# Swapping side chains on a nanobody against a plant VHS domain

The target is a VHS domain-containing protein from flowering plants (Mesangiospermae), and the sequence shown may be just one domain of it.

Target sequence: MAASDLVNAATNENLKEVDWGKNIQICELVAKHHGQGKDVIKSVKKRLRSKNTNVQLFSVMLLEMLLNNCGEHIHMQIIDNRVLPLLVKIVKKKTQMPVEERIFLLLEAVQTLVGGASGKFPQYYYAYCDLMVCTLNS

Starting nanobody: QVQLQESGGGLVQPGGSLRLSCAASGSTSSIDAMGWYRQPPGKQREWVATILRSGSTYYADSVKGRFAISRDNAKNTVYLQMNDLKPEDTAVYYCNASAILSNSWGQGTQVTVSS

Predicted complex (target, then binder):
Amino acid sequence: MAASDLVNAATNENLKEVDWGKNIQICELVAKHHGQGKDVIKSVKKRLRSKNTNVQLFSVMLLEMLLNNCGEHIHMQIIDNRVLPLLVKIVKKKTQMPVEERIFLLLEAVQTLVGGASGKFPQYYYAYCDLMVCTLNS
Amino acid sequence: QVQLQESGGGLVQPGGSLRLSCAASGSTSSIDAMGWYRQPPGKQREWVATILRSGSTYYADSVKGRFAISRDNAKNTVYLQMNDLKPEDTAVYYCNASAILSNSWGQGTQVTVSS
Repeated sequence: MAASDLVNAATNENLKEVDWGKNIQICELVAKHHGQGKDVIKSVKKRLRSKNTNVQLFSVMLLEMLLNNCGEHIHMQIIDNRVLPLLVKIVKKKTQMPVEERIFLLLEAVQTLVGGASGKFPQYYYAYCDLMVCTLNS
Repeated sequence: QVQLQESGGGLVQPGGSLRLSCAASGSTSSIDAMGWYRQPPGKQREWVATILRSGSTYYADSVKGRFAISRDNAKNTVYLQMNDLKPEDTAVYYCNASAILSNSWGQGTQVTVSS
């Protein structure tokens, strides 16, 4: 089954809640086959662009699962496929949807986890700061 | 800040049953899901079952129909009822509590299925 088919099923607009089984299936695929990480992240990015806020929310939750379970390779794919600018754009819409809060919390958590501006993946810190007024006076 | 303590493991014959327990303490209000993973001898840790805050349950294909996950909210405890146990179910079973980019793990409980 192609990576996009799995991601589409896990983010289906008709789901009433996260489909944990499908999310774990995707994480196991990526953990066992690192080459699949790129295709999965590209598919998640496409789903994040959906105008359906449930699809967006489930896409963010899948991203959280990938970040929890798939190691440093997934960080490189998120950064290289420009997922972070899209997440920032969604939050900046300021429509007060649950997905915006979830993305903000995700960016806060992941930039802390990877060491902020001084860490291995400072791009998360820069995305987080773009959403907040960081102290600019030095 | 979530502490997890598993119990209920042991030695059992094929076809037998065991019930695992996982008591959660600490900052439990942010937990989205609790569940069980297992690590068979010489293999990677694999997912077994999950129960969401909503009460919805999910199972790996290898245990579907034989295992049942449940929760007692008053005790902050999650259970895994394991029926019709097989030698391939032999593993260290770990309780997991999941929140946004946070995984808490117990120390594990051994389940051995052998004649």

The site is mostly helical. One part combines the target's loop residues E17, V18 and D19 with the helix carrying W20, G21 and I24. The other offers hydrophobic M65, L67, L105, L106, A109 and V110 alongside polar N68 and charged E64 and R102. Numbering runs sequentially along each chain and follows no antibody scheme.

The starting nanobody uses all three binding loops, CDR1 to CDR3, plus framework residue W47. Every structure and binding effect described here is computed, and none is measured. Each variant is built on, and compared with, the best design so far, called the reference.

1. What do T28I and D32E do together in CDR1? They are predicted to improve binding, and both enter the reference. Position 28 has no steady target contact before or after. The longer E32 keeps the salt bridge to the target's R102, though it also lies near the target's like-charged E64. These contacts do not explain the gain, and neither swap can be credited alone.

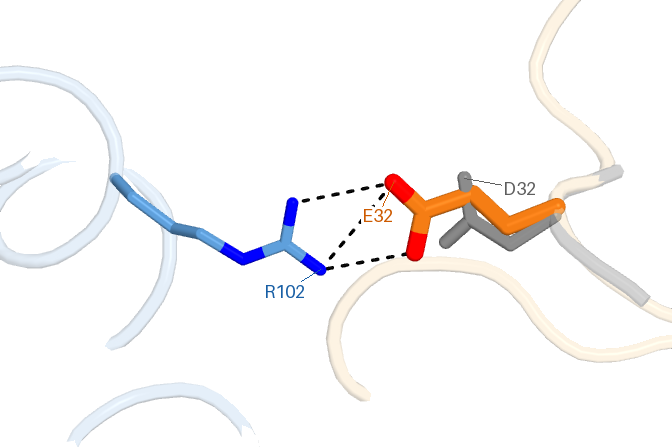
D32E beside target R102, with the old side chain gray, the new one orange and target residues blue. In every panel, a dashed line is a polar contact in that particular model; the text goes by what most predictions agree on, which may be fewer bonds.

2. How does the design fare with L52F and S56N in CDR2, plus I100Q in CDR3? It is less likely to bind, by the model, so the reference stays. The nanobody adopts a different pose: F52 trades the target's E17 and W20 for I24 and E28, while N56 hydrogen-bonds to target E28 instead of E17. Q100 loses isoleucine's packing against target E64, R102 and L105.

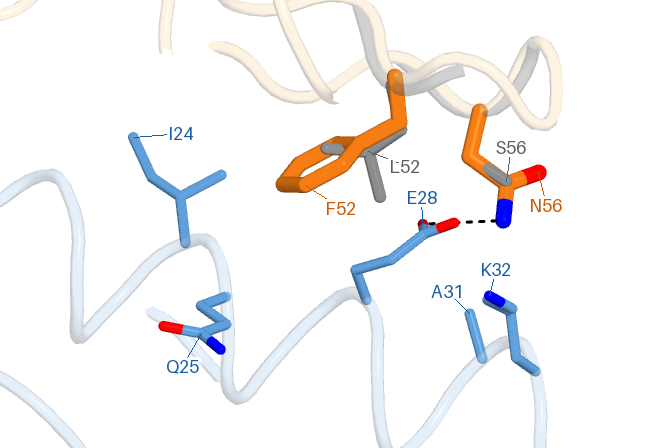
L52F and S56N near target I24, Q25, E28, A31 and K32, with the old binder laid onto the new pose.

3. What about L52F alone? This swap is predicted to impair binding severely and is dropped. Leucine rests against the target's E17 and W20, but with phenylalanine the nanobody cannot be placed reliably. A larger, rigid ring may not fit here.

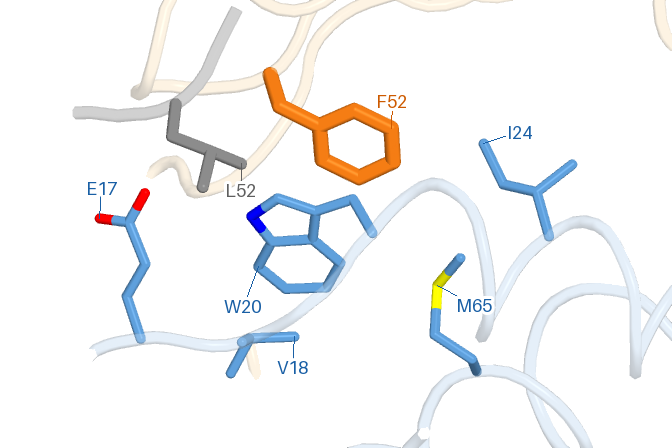
L52F with target E17, V18, W20, I24 and M65.

4. What follows from S56K in CDR2? By the model, the variant is far less likely to bind. Serine hydrogen-bonds to the target's E17, whereas the lysine variant has no dependable pose. Lysine might seem a natural partner for glutamate, but its long chain may be unable to reproduce that short-range bond. S56 stays.

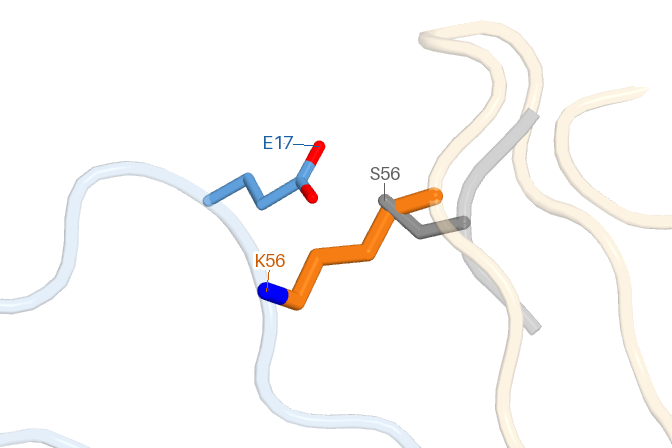
S56K beside target E17.

5. How do S54N and Y58V, both in CDR2, compare with the reference? The pair is predicted to impair binding greatly and is discarded. In the reference, S54 hydrogen-bonds to the target's E17 and Y58 lies against its W20. The variant's placement is uncertain, so disturbing either contact could be responsible.

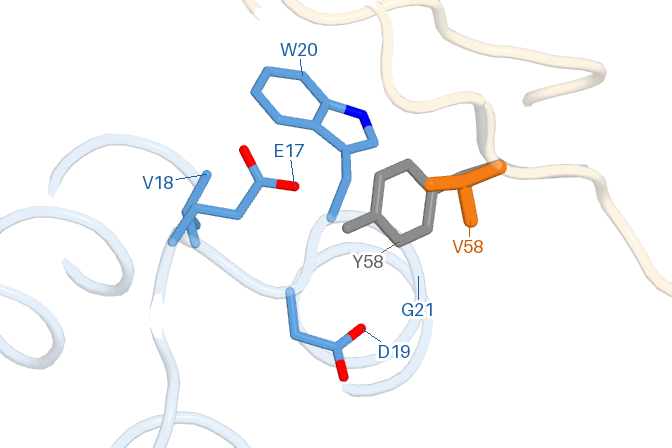
Y58V near target E17 through G21, with the variant laid onto the earlier pose.

6. What does L52E, an acidic swap in CDR2, do? Predicted binding is about unchanged, so leucine remains. The pose shifts, and E52 keeps contact with the target's W20 while forming a salt bridge to its R102. Meanwhile, the nanobody's E32 loses its own bridge to that arginine, and S54 loses its bond to target E17. Gains and losses plausibly cancel.

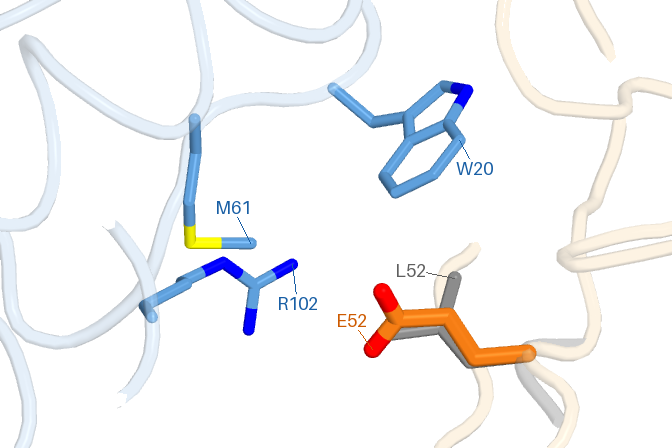
L52E with target W20, M61 and R102, the old binder laid onto the new pose.

7. What happens with I100W in CDR3? The model makes binding less likely, and the swap is not kept. Isoleucine touches target E64, R102 and L105. Tryptophan leaves R102, reaches L106 and A109, and hydrogen-bonds to E64. However, the nanobody loses its E32 salt bridge and the contact between its W47 and target W20, which may outweigh those additions.

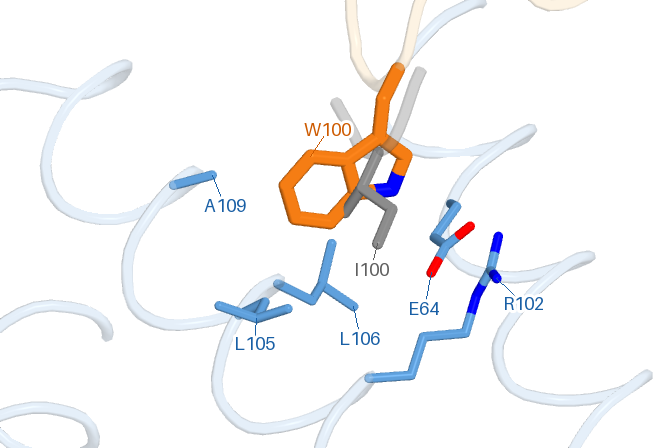
I100W among target E64, R102, L105, L106 and A109.

8. How do the subtler CDR3 swaps A99S and I100L turn out? They are predicted to impair binding, leaving the reference as it is. Position 99 only grazes target N68 either way, and leucine meets the same residues as isoleucine. The nanobody's W47 loses contact with target W20, but the contacts at the swapped positions offer no explanation.

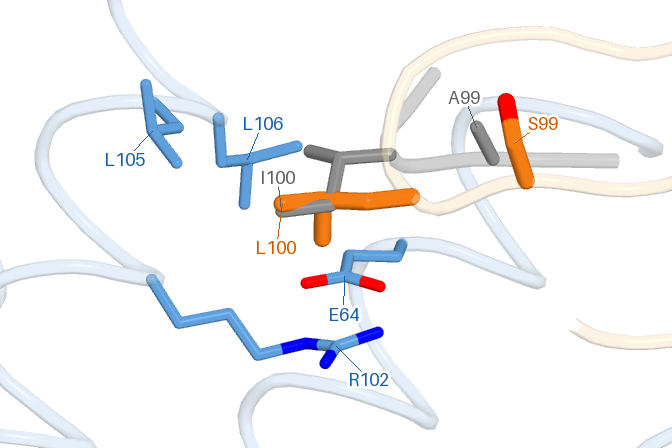
I100L and A99S with target E64, R102, L105 and L106.

9. What is the effect of S56H with Y58T in CDR2? This variant is less likely to bind, by the model, and is set aside. Histidine touches target E17 without serine's hydrogen bond, and threonine scarcely reaches target W20, which tyrosine packs against. New contacts elsewhere apparently fail to compensate.

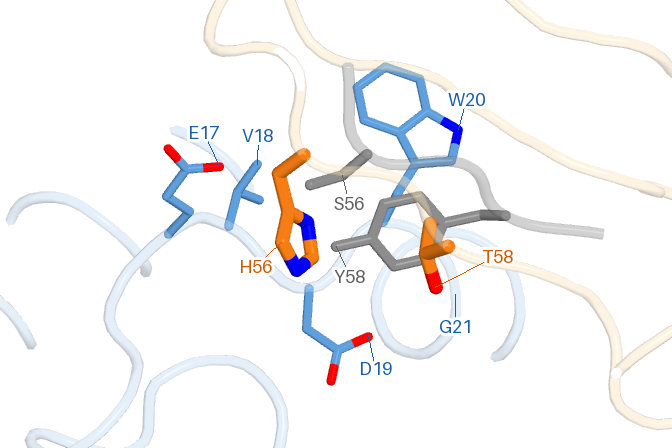
Y58T and S56H beside target E17 through G21.

10. Where do L101Y and N103A in CDR3 lead? They are predicted to impair binding sharply, and neither is kept. L101 nestles against target E64, L67, L106, A109 and V110, while N103 only brushes target N68. No trustworthy pose emerges for the variant. Losing the well-packed leucine is the likelier cause, though this pair cannot establish that.

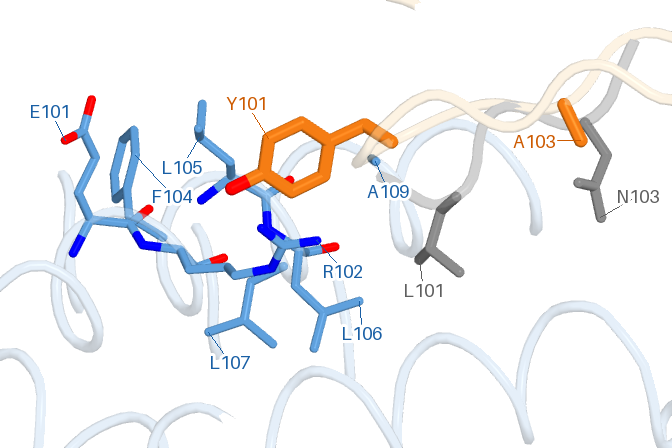
L101Y and N103A near target R102, L105, L106 and A109, with the variant laid onto the earlier pose.

11. What does I100Q do by itself? It makes binding less likely in the model, so isoleucine stays. The pose changes, and glutamine ends up against the target's M1 instead of E64, R102 and L105. A polar amide may be a poor substitute for hydrocarbon against leucine and the carbon stems of those charged residues.

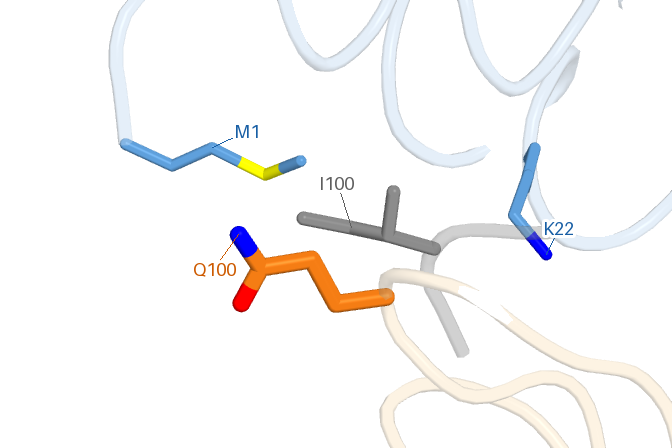
I100Q with target M1 and K22, the old binder laid onto the new pose.

12. What comes of A33G in CDR1? It is predicted to impair binding and is rejected. Alanine's methyl group touches the target's W20, while glycine makes no lasting contact. Even this small piece of packing may matter, and glycine could also loosen the backbone.

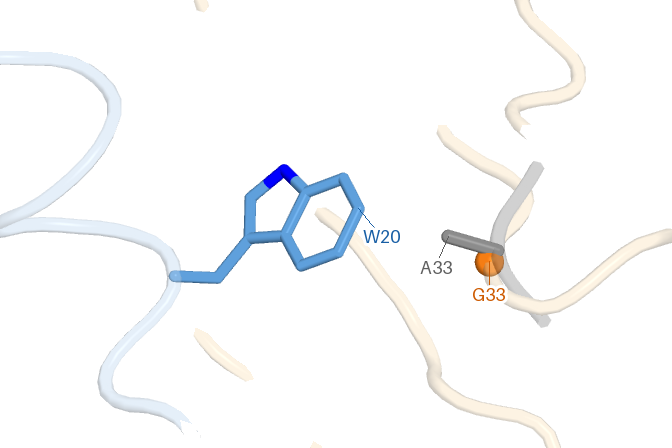
A33G beside target W20.

13. How does L52S in CDR2 fare? By the model, the variant is more likely to bind, and it becomes the reference. Serine only skims target E17 and W20, where leucine makes fuller contact. The nanobody's E32 now reaches W20, and its W47 leaves W20 for target G21 and a backbone hydrogen bond to E28, although T50 loses its bond to W20. Given the phenylalanine and glutamate results, a small residue here may let its neighbours settle more favorably.

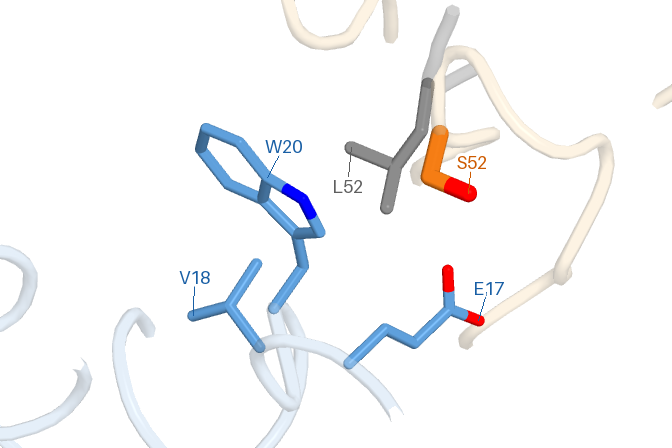
L52S with target E17, V18 and W20.

14. What happens when L101Y comes alone? Binding becomes far less likely, by the model, and leucine is retained. In a different pose, tyrosine touches the target's M1, abandoning the patch formed by L67, L106, A109 and V110. That hydrophobic surface probably cannot accommodate a bigger ring with a polar tip.

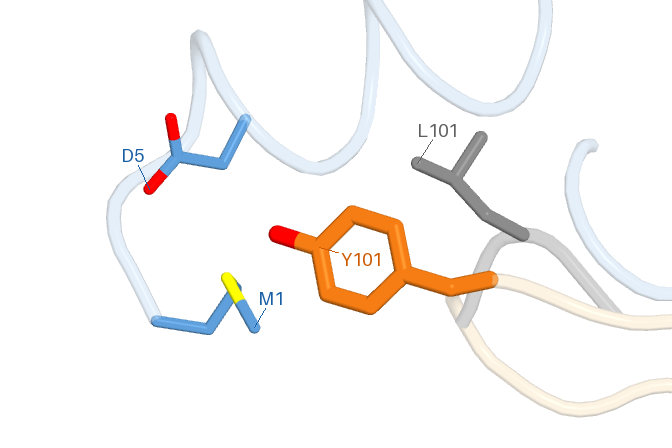
L101Y with target M1 and D5, the old binder laid onto the new pose.

15. And A33S in CDR1? This swap is predicted to impair binding, so alanine stays. Serine still touches the target's W20, but the nanobody's S98 no longer does. A hydroxyl so close to the ring may suit it less than plain hydrocarbon.

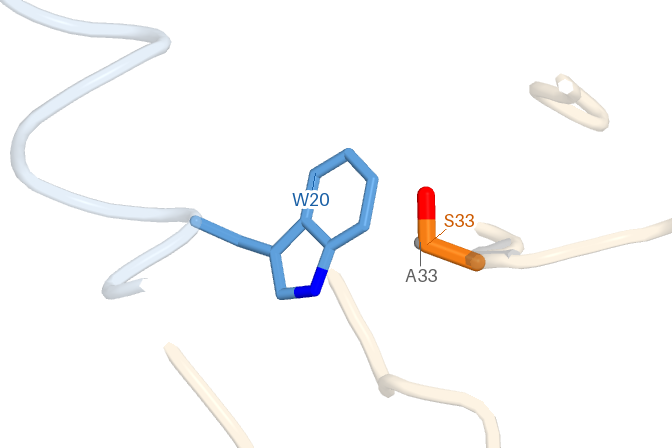
A33S beside target W20.

16. What results from A33K in CDR1 with Y58F in CDR2? Predicted binding holds roughly level, and the reference stands. Lysine keeps contact with target W20, presumably through its carbon chain, and adds M65, while the nanobody's E32 and S98 lose W20. Phenylalanine preserves tyrosine's packing on target D19, W20 and G21 without its hydrogen bond to the V18 backbone. The ring may matter more than the hydroxyl, although the two swaps could offset each other.

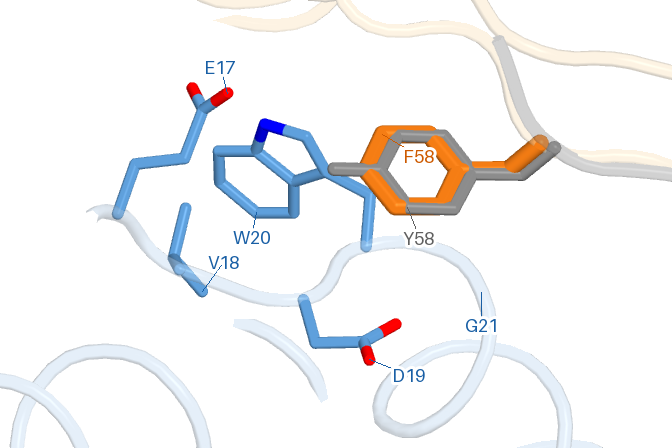
Y58F beside target E17 through G21.

17. What does S98Y do in CDR3? It is predicted to improve binding and is carried forward. Serine touches only the target's W20, whereas tyrosine also reaches M65 and N68 and hydrogen-bonds to E64. The nanobody's I100 and L101 gain contacts too. The ring appears to fill space between the two parts of the site, with a partner available for its hydroxyl.

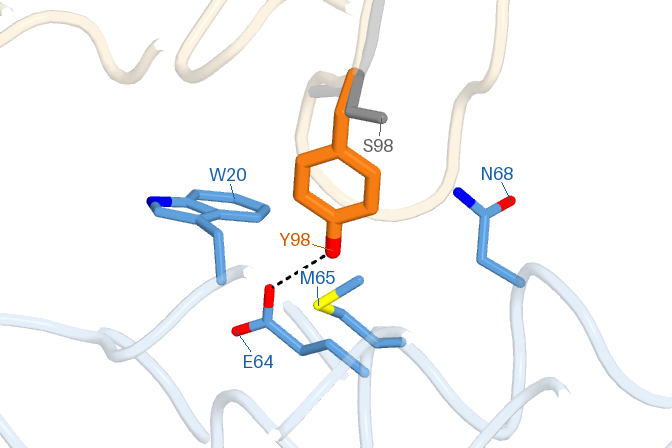
S98Y among target W20, E64, M65 and N68.

18. How do A99Q, I100L and S102R act together in CDR3? The variant is more likely to bind, by the model, and all three join the reference. Position 99 has no steady contact either way, and the nanobody's new R102, like the serine before it, only grazes target N68. L100 keeps target E64 and L105 but loses the target's R102, while Y98 adds packing against E64. The contacts do not clearly explain the gain, and since I100L also appears in variant 8, leucine cannot be assumed to help.

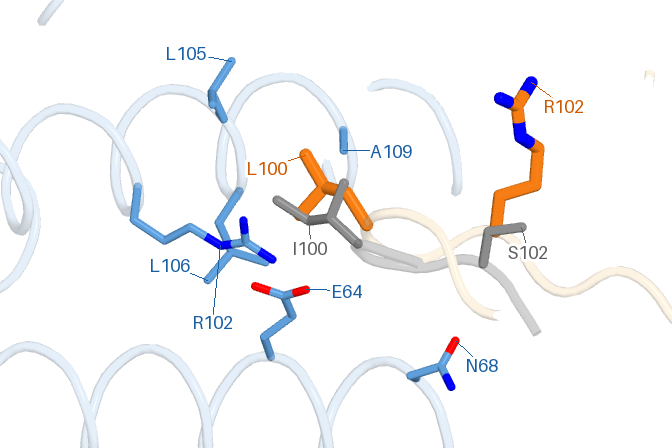
I100L and S102R with target E64, N68, R102, L105, L106 and A109.

This last reference is the best design overall, and it is far more likely to bind than the start, by the model. It carries T28I, D32E, L52S, S98Y, A99Q, I100L and S102R, and its interface is predicted with confidence.

Final nanobody: QVQLQESGGGLVQPGGSLRLSCAASGSISSIEAMGWYRQPPGKQREWVATISRSGSTYYADSVKGRFAISRDNAKNTVYLQMNDLKPEDTAVYYCNAYQLLRNSWGQGTQVTVSS

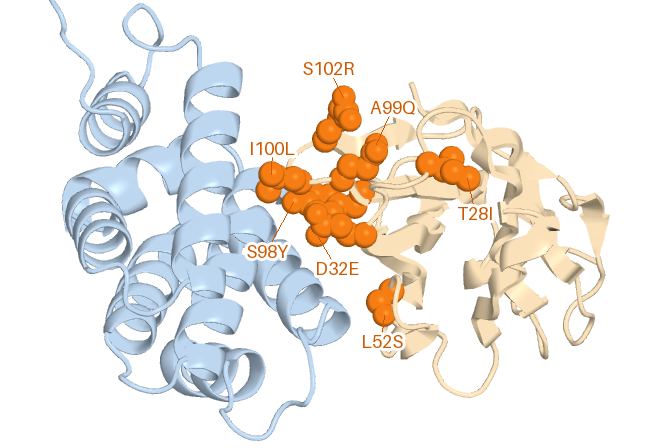
The whole final complex, with the target pale blue, the nanobody pale orange and side chains that differ from the start as orange spheres.

The predictions favor a binder that surrounds the target's W20 and covers the hydrophobic patch around its L106. On the nanobody, A33, T50 and aromatic rings at 58 and 98 meet W20, with Y98 also bonding to target E64. Leucine at 101 covers the patch, supported by an aliphatic residue at 100, while framework W47 rests on target G21, I24 and Q25.

For polar contacts, the predictions favor serines at 54 and 56 facing target E17, and an acidic residue at 32 facing target R102. They also prefer a small serine at 52. They argue against phenylalanine at 52, lysine at 56, glycine or serine at 33, glutamine or tryptophan at 100, and tyrosine at 101. Removing the ring at 58 looks unfavorable too, though that evidence comes only from paired swaps.